# Fitting a minibinder to the tensin-2 SH2 domain

Arginines, a polar loop and aromatic side chains lie close together at this site on the SH2 domain of mouse tensin-2. A binder has to cover the nonpolar surfaces while compensating the polar groups for the water it displaces.

Target sequence: WYKPHLSRDQAIALLKDKDPGAFLIRDSHSFQGAYGLALKVATPPPSAQPWKGDPSEQLVRHFLIETGPKGVKIKGCPTEPYFGSLSALVSQHSISPISLPCCLRIPS

Starting 84-residue minibinder: SLSLADVLLRYLPFEVIDNIAEKLKGFHRFMNQVAKAKSKRAVRRVFNRYRRQLVKILGKRNAKRFFRILVRAARDYRRALRSQ

The two are predicted to dock like this:
Amino acid sequence: WYKPHLSRDQAIALLKDKDPGAFLIRDSHSFQGAYGLALKVATPPPSAQPWKGDPSEQLVRHFLIETGPKGVKIKGCPTEPYFGSLSALVSQHSISPISLPCCLRIPS
Amino acid sequence: SLSLADVLLRYLPFEVIDNIAEKLKGFHRFMNQVAKAKSKRAVRRVFNRYRRQLVKILGKRNAKRFFRILVRAARDYRRALRSQ
């Protein structure tokens, strides 16, 4: 699931026709030392966001994974703990999606 | 250290910034130029160099909103640098 060189548009293309919970992690080019988590969801976000163009792309959500001396975490949830690795973050969110709208589906 | 992109996250969802970063040719140059701007007029000059692309990415209405947010973010960024 970690594809460091994958672009945002390539992640959308890979996930758009997958089941909800399908995901990829890529390097973020907008934030130094961060990752982008792309996640297929069943429904668009509940809040109307006037910022977007294509509604069909709204079923692939994008979350920022921050890095720091304590590890990695999804930005935006104060109760989200730091994880020691991307693998630990993914494992936790496959069981209980603390900061995500659904569980991650780890590929077999 | 604090970046202008970090300051933008106070005003914009990550998904919006991420989409602009992917689609704007010269995004890092654009961000560096805005981060160095010391007035609303300077931010407007930088914005106008990228206006056609930004309107294509965001639409007219949202490009105007984005300009207003850039002005606020650039000011906040300058203030944060002075307190370091």

All structures and binding outcomes here are computed predictions, and none comes from an assay. Each mutant is made from and compared with the template, meaning the best design so far.

## 1. P13N/I17F/D18E

Briefly, what does P13N/I17F/D18E do to binding? It is predicted to impair it.

Binder Asn13 makes no steady contact, and Glu18 repeats aspartate's salt bridges to target Arg8 and Arg26. Binder Phe17 reaches target Ser30 as well as Phe31, but the binder's Ala21 and Phe27 leave Ser30. Crowding by the ring is possible, though no swap is isolated. The starting design remains the template.

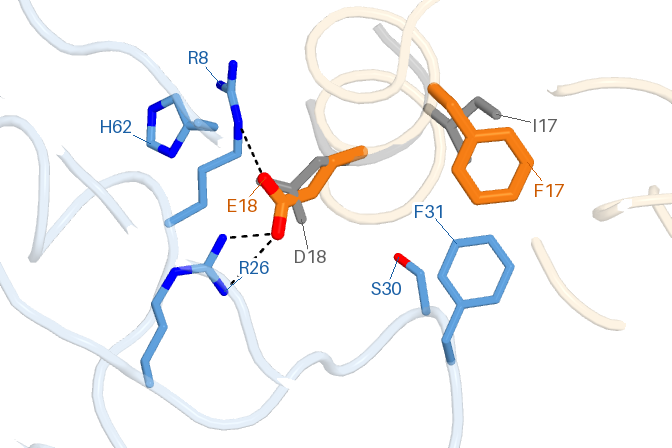
D18E and I17F, with old side chains gray and new ones orange, near target Arg8, Arg26, Ser30 and Phe31 in blue. Each close-up shows one of several predicted models, with close polar atoms joined by dashes; a bond that most other predictions lack is treated as absent in the text.

## 2. F27M

Verdict on F27M? Neutral in the prediction, so it is not adopted.

In the binder's third helix, methionine gives up phenylalanine's packing against target Ser30. That contact may matter little, or a new salt bridge from binder Glu15 to target Lys52 may offset it.

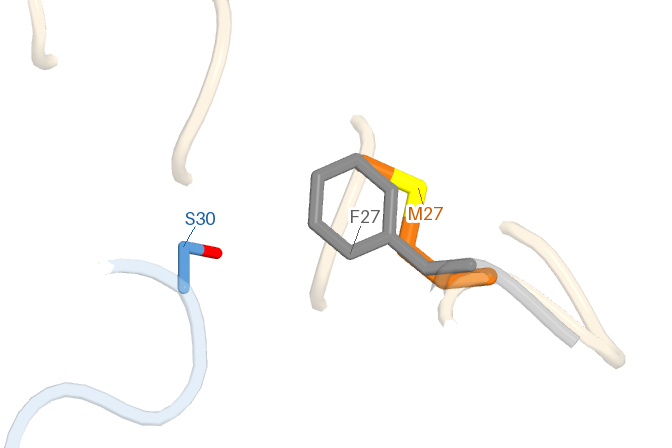
F27M beside target Ser30.

## 3. F14Y/E15D

At a best estimate, does F14Y/E15D strengthen, weaken or preserve binding? It strengthens it, by this prediction.

Both swaps lie in the binder's second helix. Tyr14 keeps phenylalanine's contacts with target Phe31, His62, Phe63 and Leu64, and adds Gly36. The shorter Asp15 trades a salt bridge with target Arg61 for bridges to Arg8 and Lys52. Binder Glu22 now pairs with target Arg26 and hydrogen-bonds to His29 and the Arg8 backbone, suggesting that the helix settles differently. The swaps share the credit, and both enter the template.

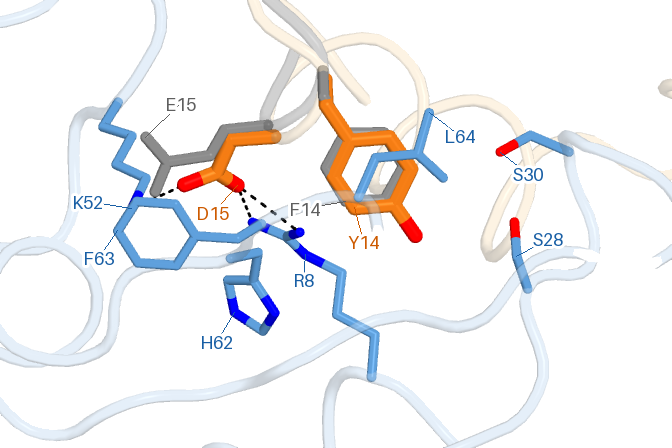
F14Y and E15D among target Arg8, Lys52, His62, Phe63 and Leu64.

## 4. A5V/L12W/D15Q

Would dropping A5V/L12W/D15Q mean missing a better binder? No, drop it; predicted binding declines sharply.

No reliable complex emerges. In the template, Ala5 rests on target Phe31, Leu12 rests on target Trp51, and Asp15 pairs with target Arg8 and Lys52. Added bulk or lost charge could be responsible.

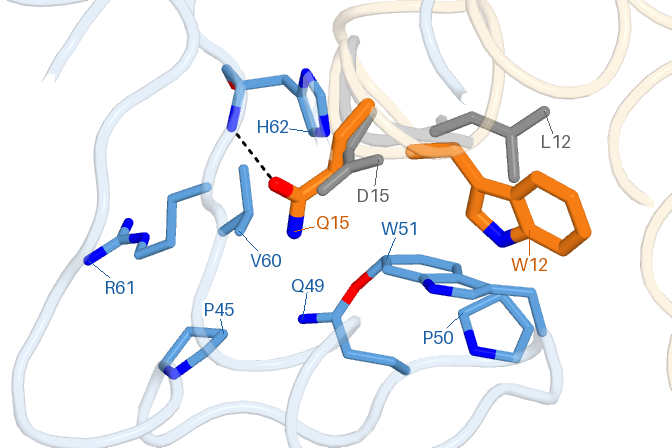
D15Q and L12W near target Pro50, Trp51, Arg61 and His62.

## 5. D18E

In short, how does D18E alone affect binding? It is predicted to improve it.

Binder Asp18 bridges target Arg8 and Arg26. Glutamate keeps the Arg26 bridge and hydrogen-bonds to target Ser28, Ser30 and the backbone of His29 and Ser30. Its extra methylene plausibly carries the carboxylate into this loop of hydrogen-bond donors. The same swap makes no such bonds in the first mutant, so its neighbours seem to matter. Glu18 joins the template.

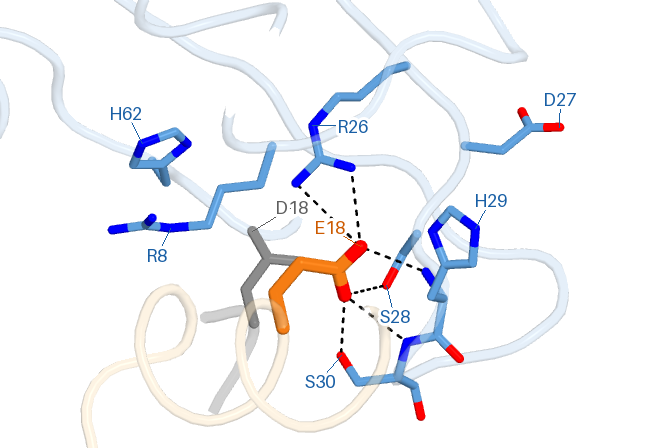
D18E with target Arg8, Arg26, Ser28, His29 and Ser30.

## 6. L9N/Y11H/R72K

What is the verdict on L9N/Y11H/R72K? Detrimental, as modelled, and the template stands.

In the binder's first helix, Asn9 stays against target Phe31 and replaces leucine's packing on target Lys75 with a hydrogen bond. Binder positions 11 and 72 have no steady contact before or after. These contacts do not explain the decline.

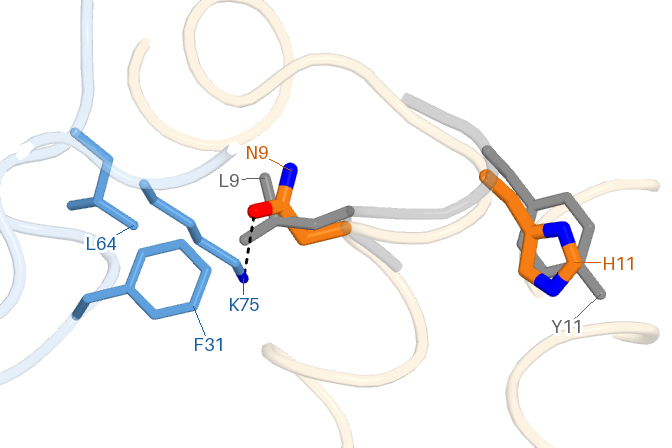
L9N and Y11H with target Phe31, Leu64 and Lys75.

## 7. I17V

Is I17V expected to strengthen, weaken or preserve binding? It weakens it greatly, by this estimate, so Ile17 stays.

Either side chain only grazes target Ser30 and Phe31. Elsewhere, packing is lost between binder Glu18 and target Arg26, and between binder His28 and target Gln32. Isoleucine may help position the second helix, but the contacts hardly account for so large an effect.

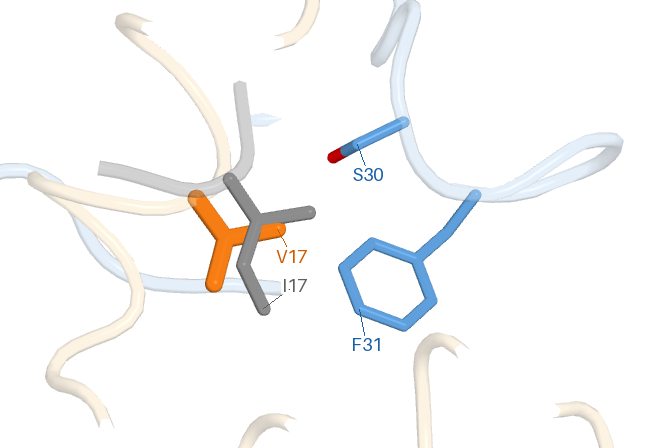
I17V beside target Ser30 and Phe31.

## 8. D15E/E18D/E22D

Would leaving out D15E/E18D/E22D sacrifice a better binder? No, leave it out; computed binding declines.

The charges are unchanged, but their reach differs. Binder Glu15 turns from target Arg8 to Arg61, and binder Asp18 lacks the hydrogen bonds to the target's serine loop. Binder Asp22 loses the bridge to target Arg26 and sits near the like-charged target Asp9. Side-chain length appears to matter, though the blame cannot be divided.

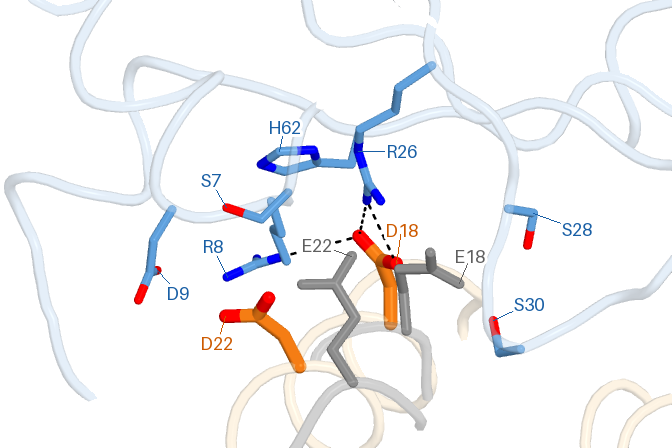
E18D and E22D near target Arg8, Asp9, Arg26, Ser28 and Ser30.

## 9. D15E/E18D/V34A

Briefly, what does D15E/E18D/V34A mean for binding? A predicted impairment, leaving the template unchanged.

Binder Glu15 again moves to target Arg61, Asp18 lacks the loop bonds, and Tyr14 loses its hydrogen bond to target Ser28. Binder position 34 has no steady contact. Since Glu22 is retained this time, the shared D15E/E18D pair is the likely cause.

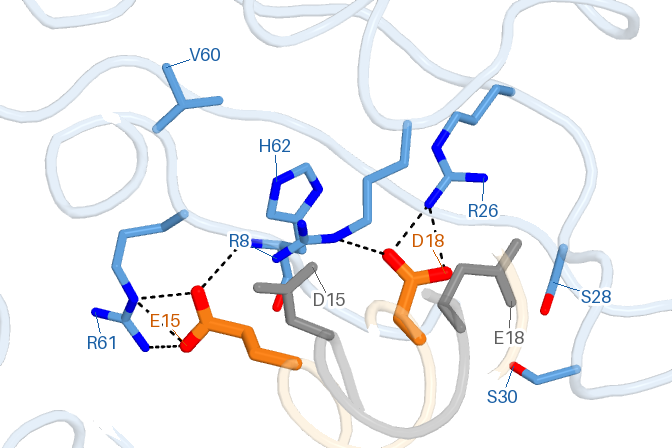
E18D and D15E near target Arg8, Arg26, Arg61 and His62.

## 10. E18R/E22D

Verdict on E18R/E22D? Strongly detrimental in the prediction, and neither swap is kept.

The mutant cannot be placed with confidence. Both template glutamates pair with target Arg26, so reversing one charge and shortening the other side chain probably replaces attraction with repulsion.

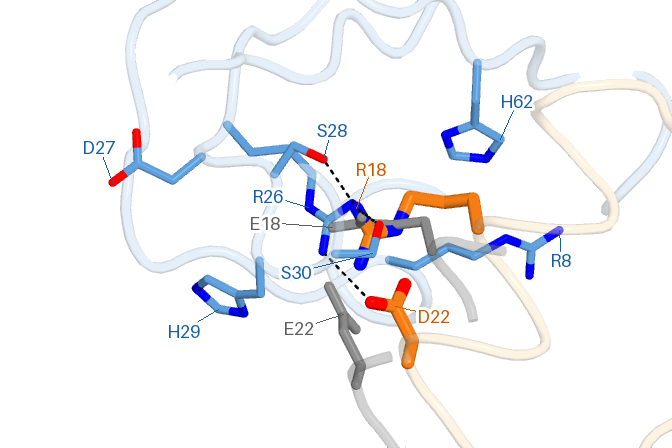
E18R and E22D with target Arg8, Arg26 and His29.

## 11. A5I/D6F/D15E

What is the best estimate for A5I/D6F/D15E: stronger, weaker or unchanged binding? Much weaker, by this prediction, so the template holds.

Binder Ile5 and Phe6 add nonpolar bulk against target Phe31. Meanwhile, binder Glu15 switches from target Arg8 to Arg61, and binder Tyr14 loses target Ser28 and Gly36. This pattern recurs in the earlier D15E mutants, suggesting that the longer acid shifts the second helix.

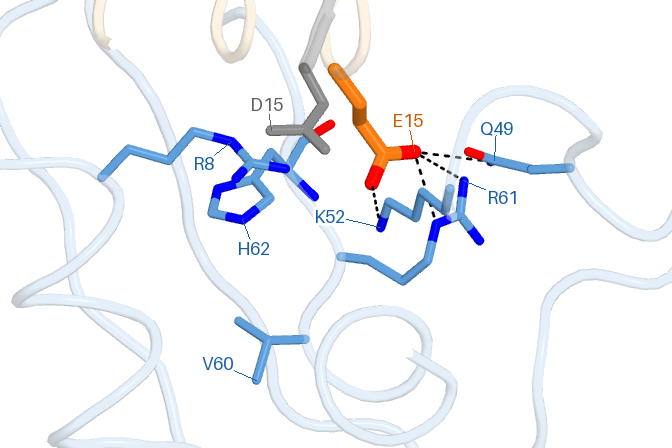
D15E among target Arg8, Lys52, Arg61 and His62.

## 12. D15S/I17F/L58A

If D15S/I17F/L58A is dropped, is a better binder lost? No, drop it; predicted binding falls steeply.

Binder Ser15 hydrogen-bonds to target Arg8 but cannot form aspartate's salt bridge. Binder Phe17 leans on target Phe31, while Ala58, in the binder's fourth helix, loses leucine's contact with target Trp51. Any of these swaps could contribute.

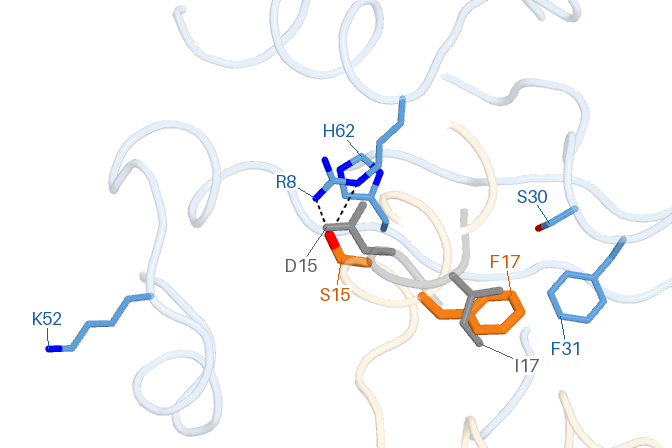
D15S and I17F near target Arg8, Phe31 and His62.

## 13. A5Q/N19D

In brief, how does A5Q/N19D affect binding? Essentially no effect is predicted, and the template stays.

Binder Gln5 touches target Phe31 as alanine does. Binder Asp19 adds a salt bridge to asparagine's contact with target Arg8, but lies near target Asp9, so attraction and repulsion may cancel.

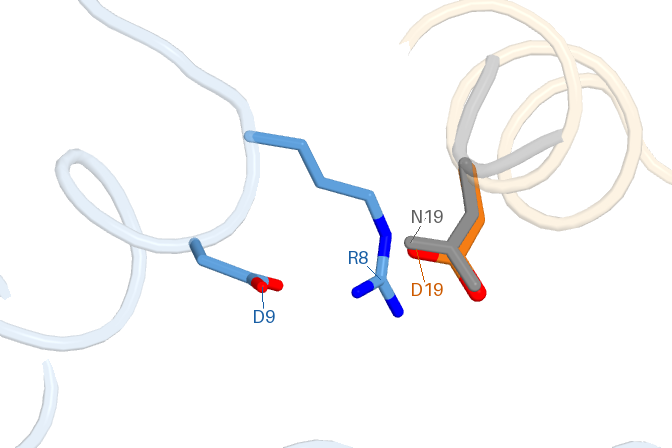
N19D beside target Arg8 and Asp9.

## 14. L9N/R10N/K60E

And the verdict on L9N/R10N/K60E? Beneficial, as computed; this mutant becomes the template.

Binder Asn9 again touches target Phe31 and hydrogen-bonds to Lys75, while binder positions 10 and 60 make no steady contact. Binder Tyr14 gains packing on target Ser28, and binder His28 on target Ser30. L9N also appears in a losing mutant, so it cannot simply take the credit. Removing positive charge may help near this arginine-bearing site.

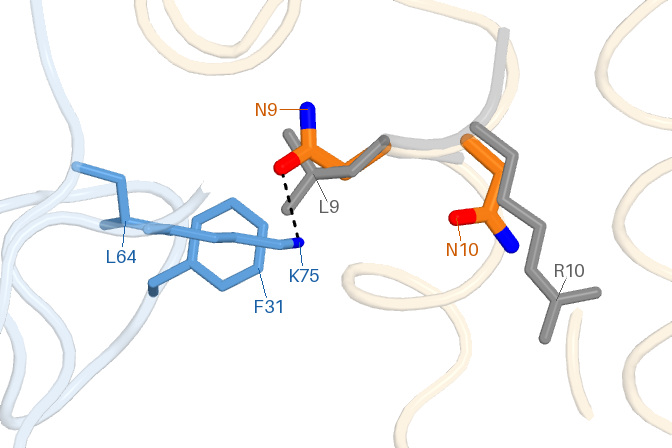
L9N and R10N with target Phe31, Leu64 and Lys75.

## 15. E18L/F27A/H28L

Should E18L/F27A/H28L strengthen, weaken or preserve binding? It weakens it severely, by this prediction, and is set aside.

No dependable binding arrangement is found. Leucine cannot reproduce binder Glu18's salt bridge or hydrogen bonds. The other swaps remove binder Phe27's ring from target Ser30 and binder His28's hydrogen bond to the target His29 backbone. Together they probably release the loop.

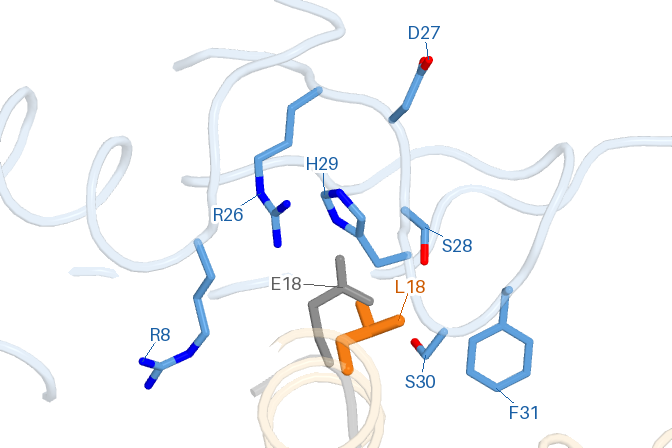
E18L laid onto the earlier design's pose, near target Arg26, Ser28, His29 and Ser30.

## 16. E18Y

Would omitting E18Y mean overlooking a better binder? No, omit it; modelled binding is far poorer.

The mutant's placement is uncertain. Tyrosine is bulky and neutral, and its hydroxyl is probably no substitute for a carboxylate held between target Arg26, Ser28 and Ser30.

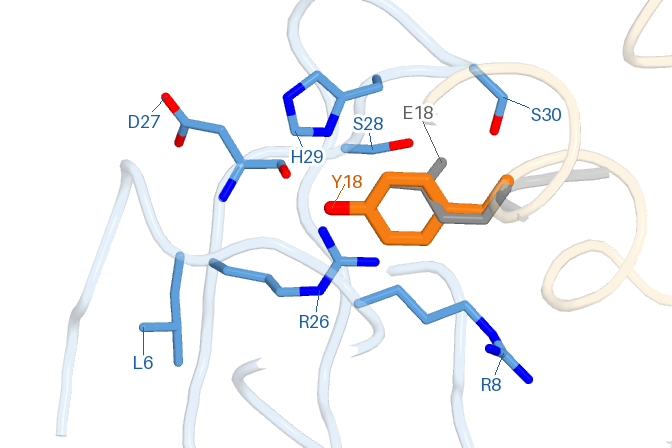
E18Y laid onto the earlier design's pose, near target Arg8, Arg26, Ser28 and Ser30.

## 17. N9E

Briefly, what does N9E do to binding? It is predicted to impair it badly, so Asn9 stays.

Binder Asn9 hydrogen-bonds to target Lys75, which makes an acid look attractive, yet no reliable complex results. Placing a charge against target Phe31 may be costly, since neutral leucine and asparagine both fit there.

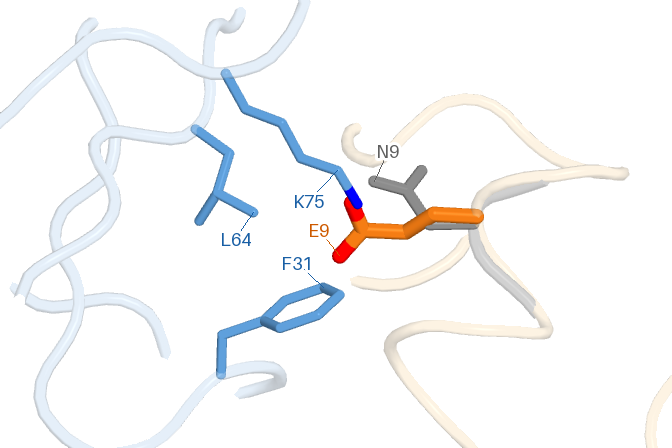
N9E laid onto the earlier design's pose, beside target Phe31, Leu64 and Lys75.

## 18. A5R/E18D

Verdict on A5R/E18D? Highly detrimental in the prediction, and the template is retained.

Binder Arg5 keeps contact with target Phe31 and adds a hydrogen bond to the Ser30 backbone. Binder Asp18 bridges target Arg8 and Arg26 and still bonds to Ser30, but loses Ser28 and the loop backbone. Shorter reach is a plausible cause, though the added arginine may contribute.

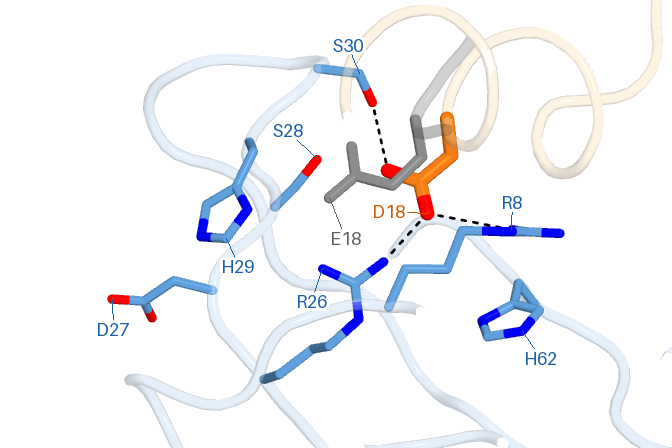
E18D among target Arg8, Arg26, Ser28, His29 and Ser30.

## The resulting design

The best design is mutant 14, which carries L9N/R10N/F14Y/E15D/D18E/K60E and is predicted to bind far better than the start, in a confidently modelled complex.

Final sequence: SLSLADVLNNYLPYDVIENIAEKLKGFHRFMNQVAKAKSKRAVRRVFNRYRRQLVKILGERNAKRFFRILVRAARDYRRALRSQ

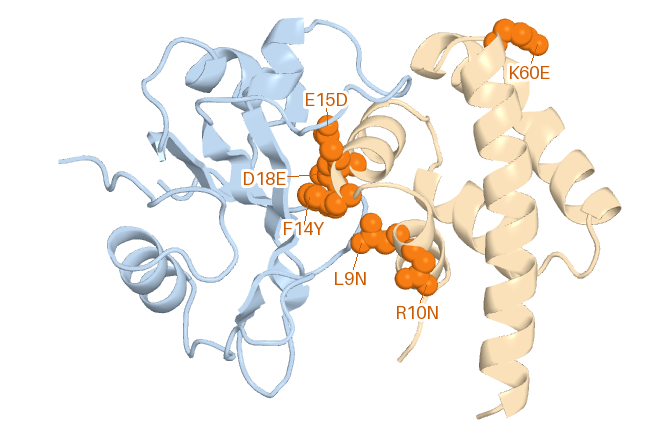
The whole final complex, with the target pale blue, the binder pale orange and side chains that differ from the start as orange spheres.

## What this target wants

The predictions favor a second helix bearing acids of particular lengths: Glu18 for target Arg26 and the Ser28 to Ser30 loop, Asp15 for target Arg8, and Glu22 for target Arg26 and His29. Beside them, binder Tyr14 lays its ring against target Phe31, His62, Phe63 and Leu64 and hydrogen-bonds to Ser28.

Around this core, they favor keeping binder Ile17 and an uncharged residue at binder position 9. The binder's nonpolar Leu12, Val16, Leu58, Phe66 and Ile69 surround target Trp51, although none is tested alone.

The predictions argue against basic, aromatic or aliphatic replacements for binder Glu18, valine at position 17 and glutamate at position 9. Mutants that lengthen or neutralize Asp15, or shorten Glu18 or Glu22, also fare worse, always alongside other swaps. At this site, where a charge reaches appears to matter along with its sign.